The target is a PqqD family protein from an unclassified Anderseniella, possibly a single domain of it.

Target sequence: MSQQNIKSDSILIRTSQLPAAELGPDDTVLLDAERGVYYGLEGPARQIWEKLGEETTLDDICNSLIKEYDVERAQCESDTRAFLGELIENGLVKVR

Starting nanobody, numbered sequentially along the chain: QVQLQESGGGLVQAGGSLRLSCAASGGTFSRLIMGWFRQAPGKEREFVAASISSDVPPYYADSVRGRFTISRDNAKNTVYLEMNSLKPEDTAVYYCAAGDIPRGWGSGRHEFEFWGQGTQVTVSS

Co-folded model of the target and the binder:
């Protein structure tokens, strides 16, 4: 649903600043204290979250990811769209 | 399986100090995110402080920043909340909470799964 509505040029941004703790070079935990929940982010998910600190697009996110990970562009877009859909569903990211 | 037991609550005058303790048993303490929440009568439970790990700075709600300090003692499997400069609005039942640090990739949403029974803190004016 949400991932089906994300175009490559849709403007995406985090909905709020959540406290984050870096547990290692590729591991981040986000604390959503108001809801009493937290989120684990590893590897590409952490990078996507960092990119979402400013307005960005699926296209820009994938351009950044394929520079660091050995992944086909189509697969990168599919995985990123799915992840963004989960963030939108949990209210952490919005489409402008 | 993780069990949490709070202690140290009580009645204290405004401006006073109090230290809460939360002993954890079961699980692996160093792999737990530890937090303190509180609930005043007629209000929803609210976040107070969290220690995500002993290697990173703790996080505090704005209402308690500078007055409260959360700390861990991994040897005793215990988390503490030092409360200074207490105000009547700090009156609440304080809950210790814990959850596993997430593993794996993705948007792993987790709730604080383990909760203590709560300890009453009353701050008189």
């Amino acid at each position: 649903m949400s991932q089906q509505n994300i175009k490559s040029d849709s403007i995406l941004i985090r909905t709020s600043q959540l406290p984050a703790a870096e547990l290692g070079p590729d591991d981040t935990v986000l604390l959503d204290a108001e809801r009493g929940v937290y989120y684990g982010l590893e590897g590409p998910a952490r990078q996507i979250w960092e990119k979402l600190g400013e307005e960005t697009t699926l296209d820009d996110i994938c351009n950044s990811l394929i520079k660091e990970y050995d992944v086909e562009r189509a697969q990168c877009e599919s995985d990123t769209r799915a992840f963004l859909g989960e963030l939108i569903e949990n209210g952490l990211v919005k489409v402008r | 399986q993780v069990q949490l037991q709070e202690s140290g609550g009580g009645l204290v005058q405004a401006g006073g100090s109090l230290r809460l303790s939360c002993a954890a048993s079961g699980g692996t303490f160093s792999r737990l995110i530890m937090g303190w929440f509180r609930q005043a009568p007629g209000k929803e439970r609210e976040f107070v402080a969290a220690s995500i790990s002993s290697d990173v700075p703790p996080y505090y709600a704005d209402s308690v920043r500078g007055r409260f300090t959360i700390s861990r003692d991994n040897a005793k499997n215990t988390v503490y909340l030092e409360m200074n400069s207490l105000k009547p609005e700090d009156t609440a039942v304080y809950y210790c909470a814990a959850g596993d640090i997430p593993r794996g990739w993705g948007s792993g949403r987790h709730e604080f799964e383990f909760w203590g029974q709560g300890t009453q803190v009353t701050v008189s004016s």

None of these binders was made or assayed, so every structure and binding effect here is a prediction.

The first step applied G99Y+G108V to the binder's CDR3. G99 had grazed the target's Y38, and G108 had formed a backbone-to-backbone hydrogen bond with the target's G40. The predicted effect was strongly negative, and the starting design remained the parent. The variant could not be placed reliably on the target. Either larger side chain may have crowded the loop where it ran along the target's strand.

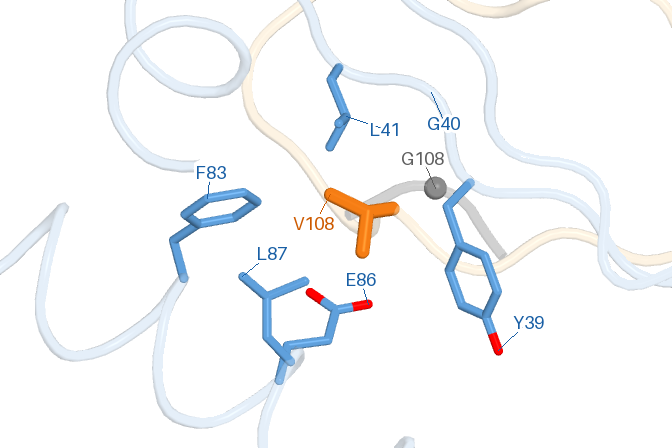
G108V near target Y39, G40, F83 and E86, with the old side chain in gray, the new one in orange and target residues in blue. Here and below, any dashes link polar atoms that lie close in one sampled model; the text follows the consensus of the predictions, so the two can differ.

G104V+R109H altered two other CDR3 residues. The backbone of G104 had hydrogen-bonded to target E42, while R109 had rested against target V37 and Y39. The pair underperformed in silico and was dropped. With no dependable model of the complex, the loss could not be traced to either change.

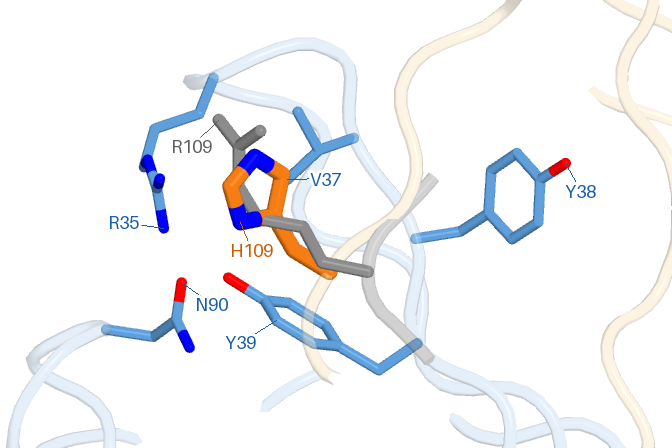
R109H beside target R35, V37, Y39 and N90.

Next came P102N+G106T+R109W. In CDR3, P102 had lain against target Y38 and G40, G106 had brushed G40, L41, A45 and F83, and R109 had covered V37 and Y39. This combination was computed to be unfavorable, leaving the parent in place. Its binding geometry was also too uncertain to reveal a cause.

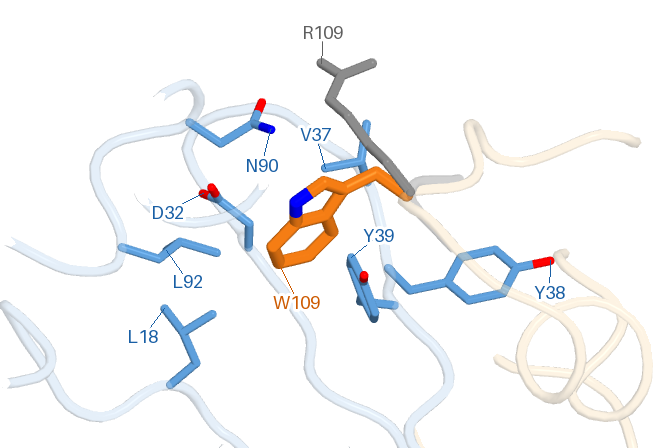
R109W among target V37, Y39, N90 and L92.

G106V+G108P replaced two CDR3 glycines, one lightly touching the target around A45 and F83, the other bonded to the backbone of target G40. The variant outperformed the parent by a wide margin in silico and took its place. V106 reached target D79, and P108 kept the backbone bond while adding contacts with Y39, F83 and E86. The binder's W105 also gained target I48, T80 and F83. Proline restricts the backbone and valine adds a compact nonpolar surface, so together they may have settled the loop against the target's helices.

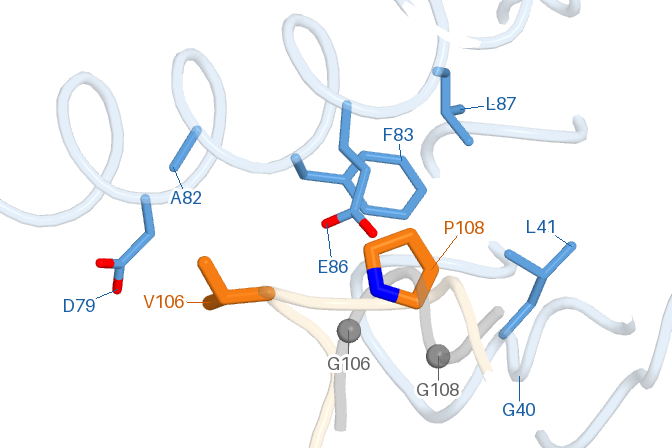
G106V+G108P with target G40, D79, A82, F83 and E86.

In S54E+W105Y, the CDR2 serine had made no lasting contact, whereas the CDR3 tryptophan had touched target P44, A45, I48, D79, T80 and F83. The result was expected to be a much weaker binder and was set aside. E54 stayed clear of the target, and Y105 no longer reached D79 or T80. Binder V106 also lost target D79, and binder R109 lost a backbone hydrogen bond to E86. The smaller ring probably filled the site between the helices less well, although a cost from the added charge could not be excluded.

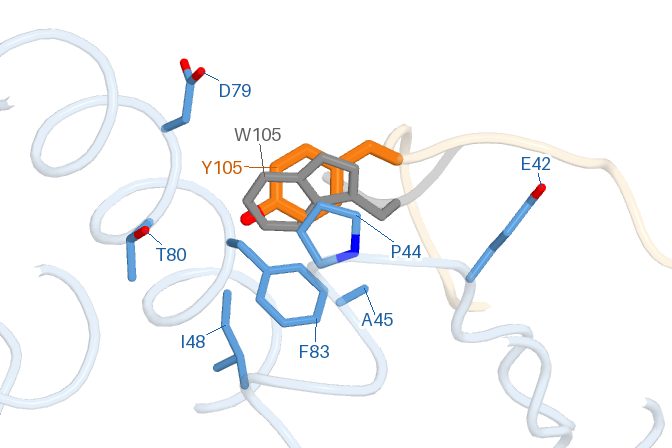
W105Y amid target P44, A45, I48, D79, T80 and F83.

The single change S107H concerned a CDR3 serine that had only skimmed target E86. Its predicted effect was positive, and it was carried forward. H107 formed a hydrogen bond with E86, suggesting that the longer side chain brought a donor within reach of this acidic helix residue.

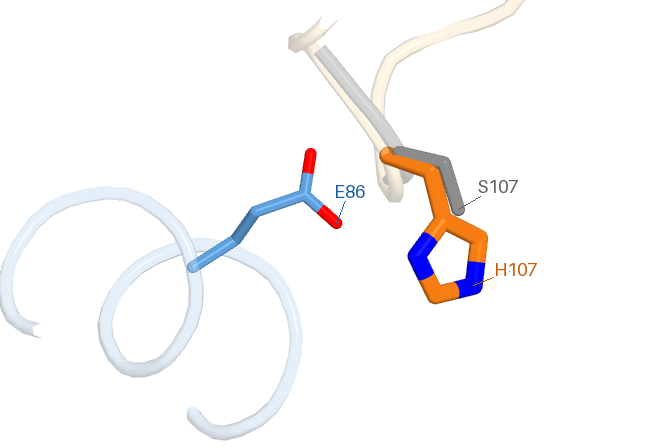
S107H next to target E86.

I52V shortened a CDR2 side chain that had sat against A21 and V29 in the target's strands. The computed effect was neutral, so the parent kept isoleucine. V52 retained both contacts and added L23, while binder P102 lost its contacts with target Y38 and G40. Either branched aliphatic residue apparently suited this nonpolar patch.

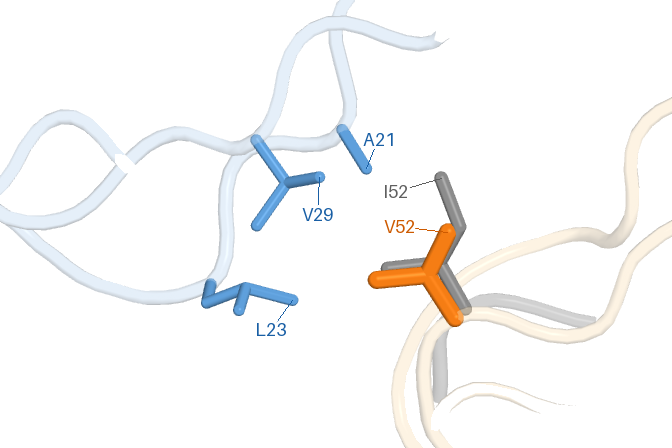
I52V facing target A21, L23 and V29.

The following step was I52M+W105L+R109F. I52 had touched target A21 and V29, and W105 had spanned the site between the helices. R109 had lain against target Y39 and E86, with hydrogen bonds to N90 and, through its backbone, to E86. The variant underperformed badly in silico and was discarded. M52 kept only A21, and L105 only A45 and F83. F109 touched R35, V37, Y39 and N90 but made neither hydrogen bond. Binder V106 and H107 also lost their holds on target D79 and E86. Reduced packing and lost polar bonds probably both contributed.

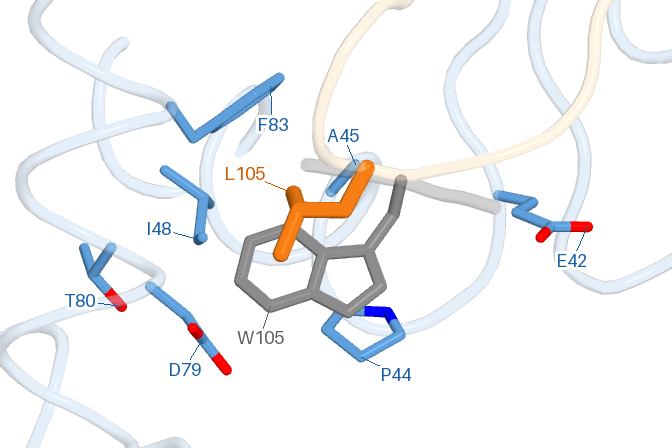
W105L with target P44, A45, I48, D79 and F83.

G104K placed a lysine at the CDR3 position whose backbone had bonded to target E42. It was computed to be unfavorable and was not adopted at this step. K104 made no persistent contact, and the neighboring W105 lost target T80. The loop seems to have shifted slightly in this background, with no salt bridge to compensate.

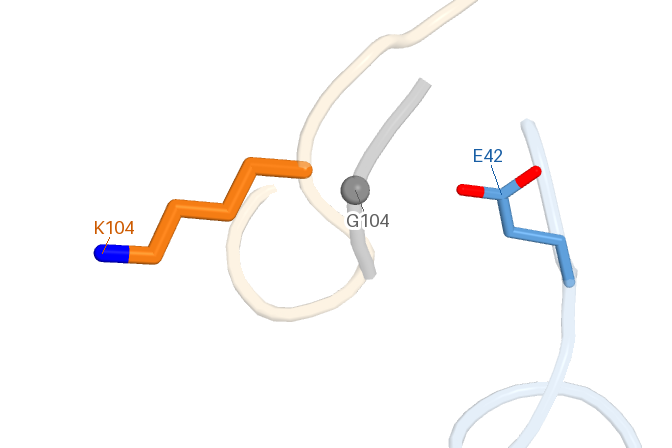
G104K near target E42.

S53G+V56S+G104K combined that change with two in CDR2. S53 had grazed target L23, V56 had rested on A21, and G104 had held the backbone bond to E42. The design was expected to be a stronger binder and became the parent, with all three changes retained. G53 still grazed L23, while S56 kept A21 and added a hydrogen bond to the backbone of E22. This time K104 preserved the bond to E42. In the binder's CDR1, R31 gained a salt bridge with target D27, along with packing and a hydrogen bond to the backbone at L23. These additions apparently outweighed the loss of binder P102's contacts with Y38 and G40 and of W105's with T80. Since lysine alone had been unfavorable, the CDR2 changes probably supplied the benefit or allowed the lysine to fit.

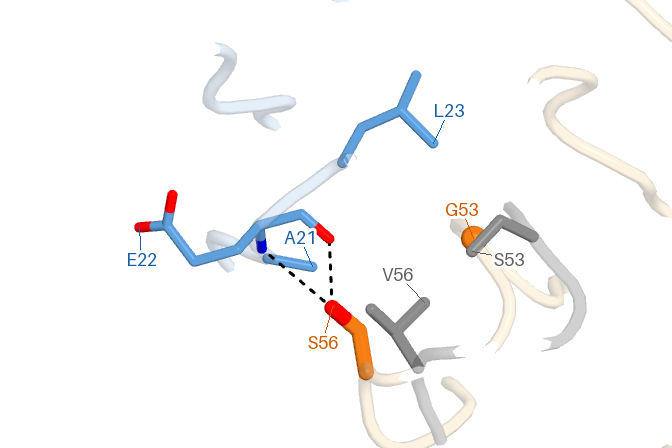
S53G+V56S alongside target A21, E22 and L23.

I101L+R103D+W105Y changed three CDR3 residues. I101 had touched target L23, G40 and E42, R103 had formed salt bridges with D27 and E42, and W105 had occupied the helical site while bonding to E42 through its backbone. The predicted effect was sharply negative, and the parent stood. L101 retained only L23, D103 and Y105 had no stable contacts, and binder R31 let go of L23 and D27. An aspartate facing two target carboxylates was likely repelled, though its share of the loss was not isolated.

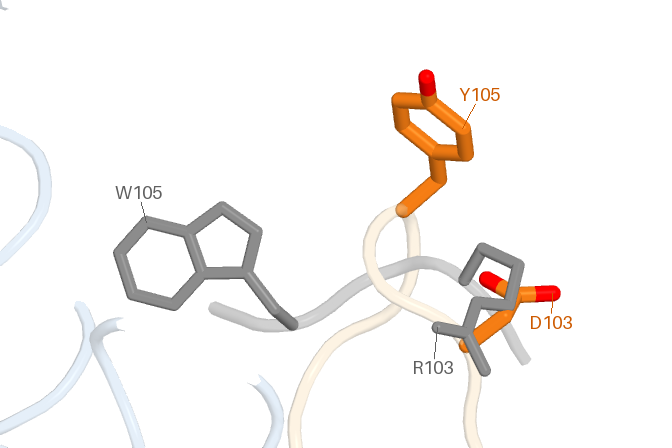
R103D+W105Y, with the old binder laid onto the new pose and no target residue close enough to be drawn.

H110L replaced a CDR3 histidine that had both lain against target Y38 and paired with its backbone. This change alone was computed to be highly unfavorable and was rejected. No credible bound arrangement emerged. Leucine offers the same backbone groups, so the histidine's flat, polar ring probably mattered, either against the tyrosine or in shaping the loop.

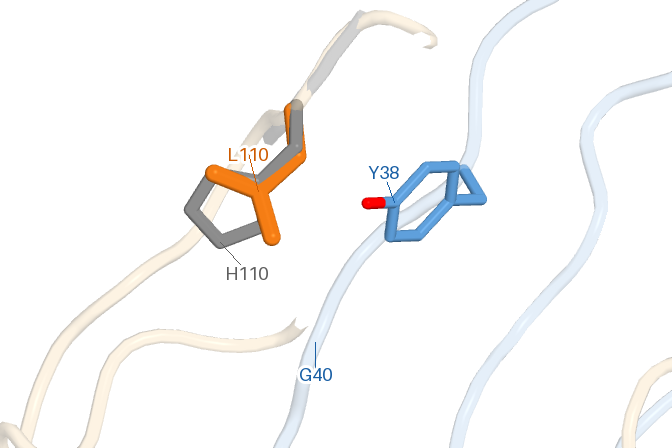
H110L beside target Y38 and G40.

In CDR1, S30L+I33Y enlarged a serine that had brushed target L23 and an isoleucine that had touched V29 and Y38. The variant fell far below the parent in silico and was not kept. L30 had no lasting contact, while Y33 retained both partners. Binder E111 gained target V37, but R31 lost all its interactions with L23 and D27, perhaps because the added bulk displaced CDR1.

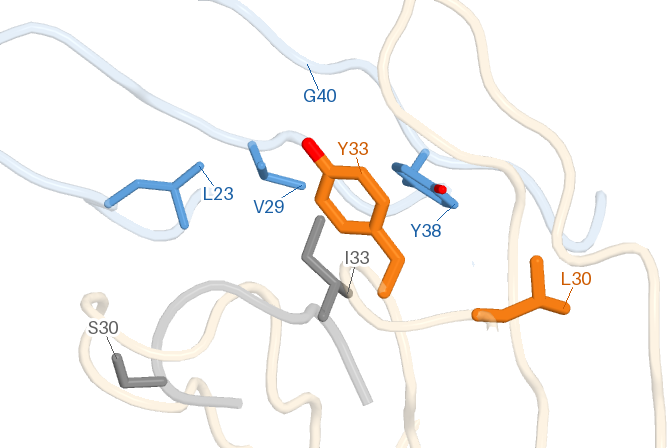
S30L+I33Y with target L23, V29 and Y38.

I33L+Y59R+F112L altered one residue in each CDR. I33 had met target V29 and Y38, and F112 had met G36 and Y38. Y59 had covered P19, A21 and L31 and bonded to the backbone of A20. A much weaker binder was expected, so the parent was retained. L33 lost V29, and R59 lost A21 and L31, whereas L112 kept its partners and added a backbone bond with G36. Binder R31 again disengaged, and new contacts from binder I52 and W105 did not compensate. Poorer coverage of the target's nonpolar strand surface was a plausible cause.

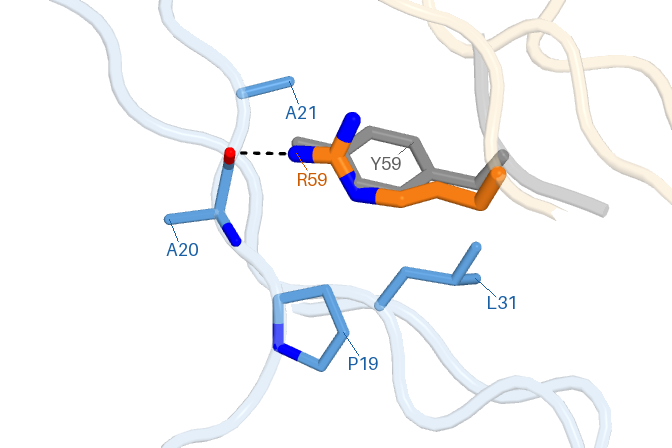
Y59R against target P19, A20, A21 and L31.

M34F+K104G+W105Y involved a CDR1 methionine with no regular target contact, the lysine whose backbone had bonded to target E42, and the tryptophan between the helices. It was computed to be strongly unfavorable and went no further. F34 remained out of contact, and G104 kept the backbone bond. Y105 held the helical contacts but lost E42, and binder R31 lost L23 and D27. The result again suggested a preference for tryptophan, although F34 could also have disturbed CDR1 from within.

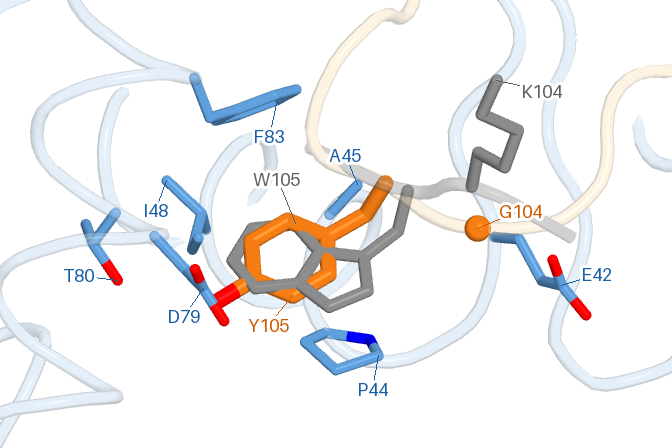
K104G+W105Y near target E42, P44, I48, D79 and F83.

D100L+P102K changed two CDR3 residues, the first bonded through its backbone to target Y38 and the second just touching E42. Predicted binding was essentially unchanged, and the parent stayed. L100 kept the bond, and K102 found no consistent partner. Neither original side chain appeared essential.

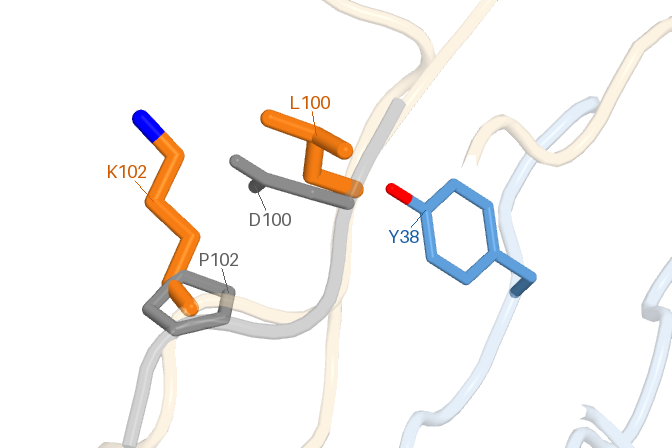
D100L+P102K near target Y38.

In S56T+P108V, the CDR2 serine had touched target A21 and bonded to the backbone of E22. The CDR3 proline had lain against Y39, F83 and E86 while pairing with the backbone of G40. The predicted effect was large and negative, and neither change was kept. T56 retained A21 but lost the hydrogen bond, whereas V108 preserved all the proline's contacts. Binder W105 gained target V29, Y38 and G40, and R31 lost L23 and D27. The lost polar bonds or a less constrained CDR3 may have been responsible.

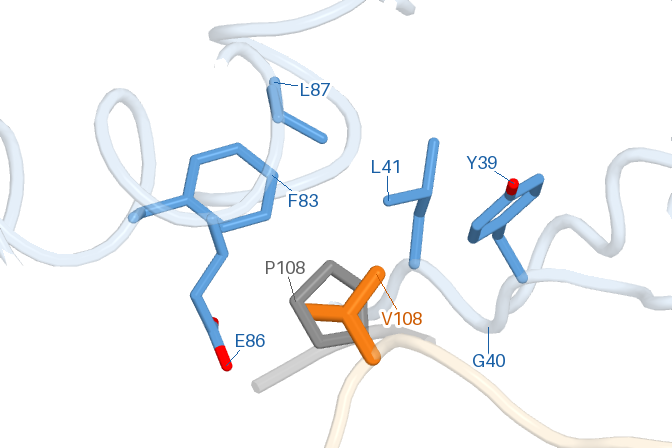
P108V among target Y39, G40, F83 and E86.

The best design overall carried S53G+V56S+G104K+G106V+S107H+G108P. It far outperformed the starting nanobody in silico, and its interface was modelled with confidence.

Final sequence: QVQLQESGGGLVQAGGSLRLSCAASGGTFSRLIMGWFRQAPGKEREFVAASIGSDSPPYYADSVRGRFTISRDNAKNTVYLEMNSLKPEDTAVYYCAAGDIPRKWVHPRHEFEFWGQGTQVTVSS

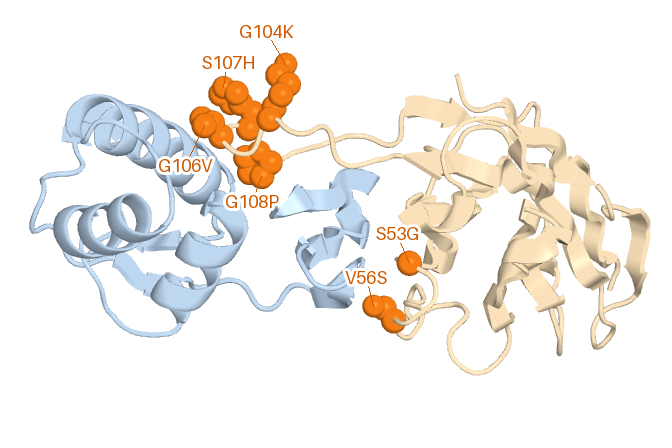
The final complex, with the target in pale blue, the binder in pale orange and the side chains that differ from the start as orange spheres.

For this target, the predictions favored a CDR3 that paired with the strand at Y38 and G40 and filled the neighboring helical site. On the binder, that meant histidine at 110, the valine and proline pair at 106 and 108, a hydrogen-bond donor such as histidine at 107 for target E86, and tryptophan at 105 against target P44, A45, I48 and F83. Every design with a smaller residue at 105 scored far lower in silico, though each carried other changes. The same caveat applied to the poorer results on replacing R109.

The target's acidic D27 and E42 were matched by the binder's R31 and R103, and the backbone of target E22 by a small hydroxyl side chain at binder 56. The nonpolar strand surface suited isoleucine at binder 33, isoleucine or valine at 52, and the aromatic F47, Y59 and F112. Positions 100 and 102 appeared tolerant, while lysine at 104 depended on its context. The predictions argued against leucine at 110, and against combinations that put an acid at 103, added bulk to CDR1 or pulled R31 away from the target.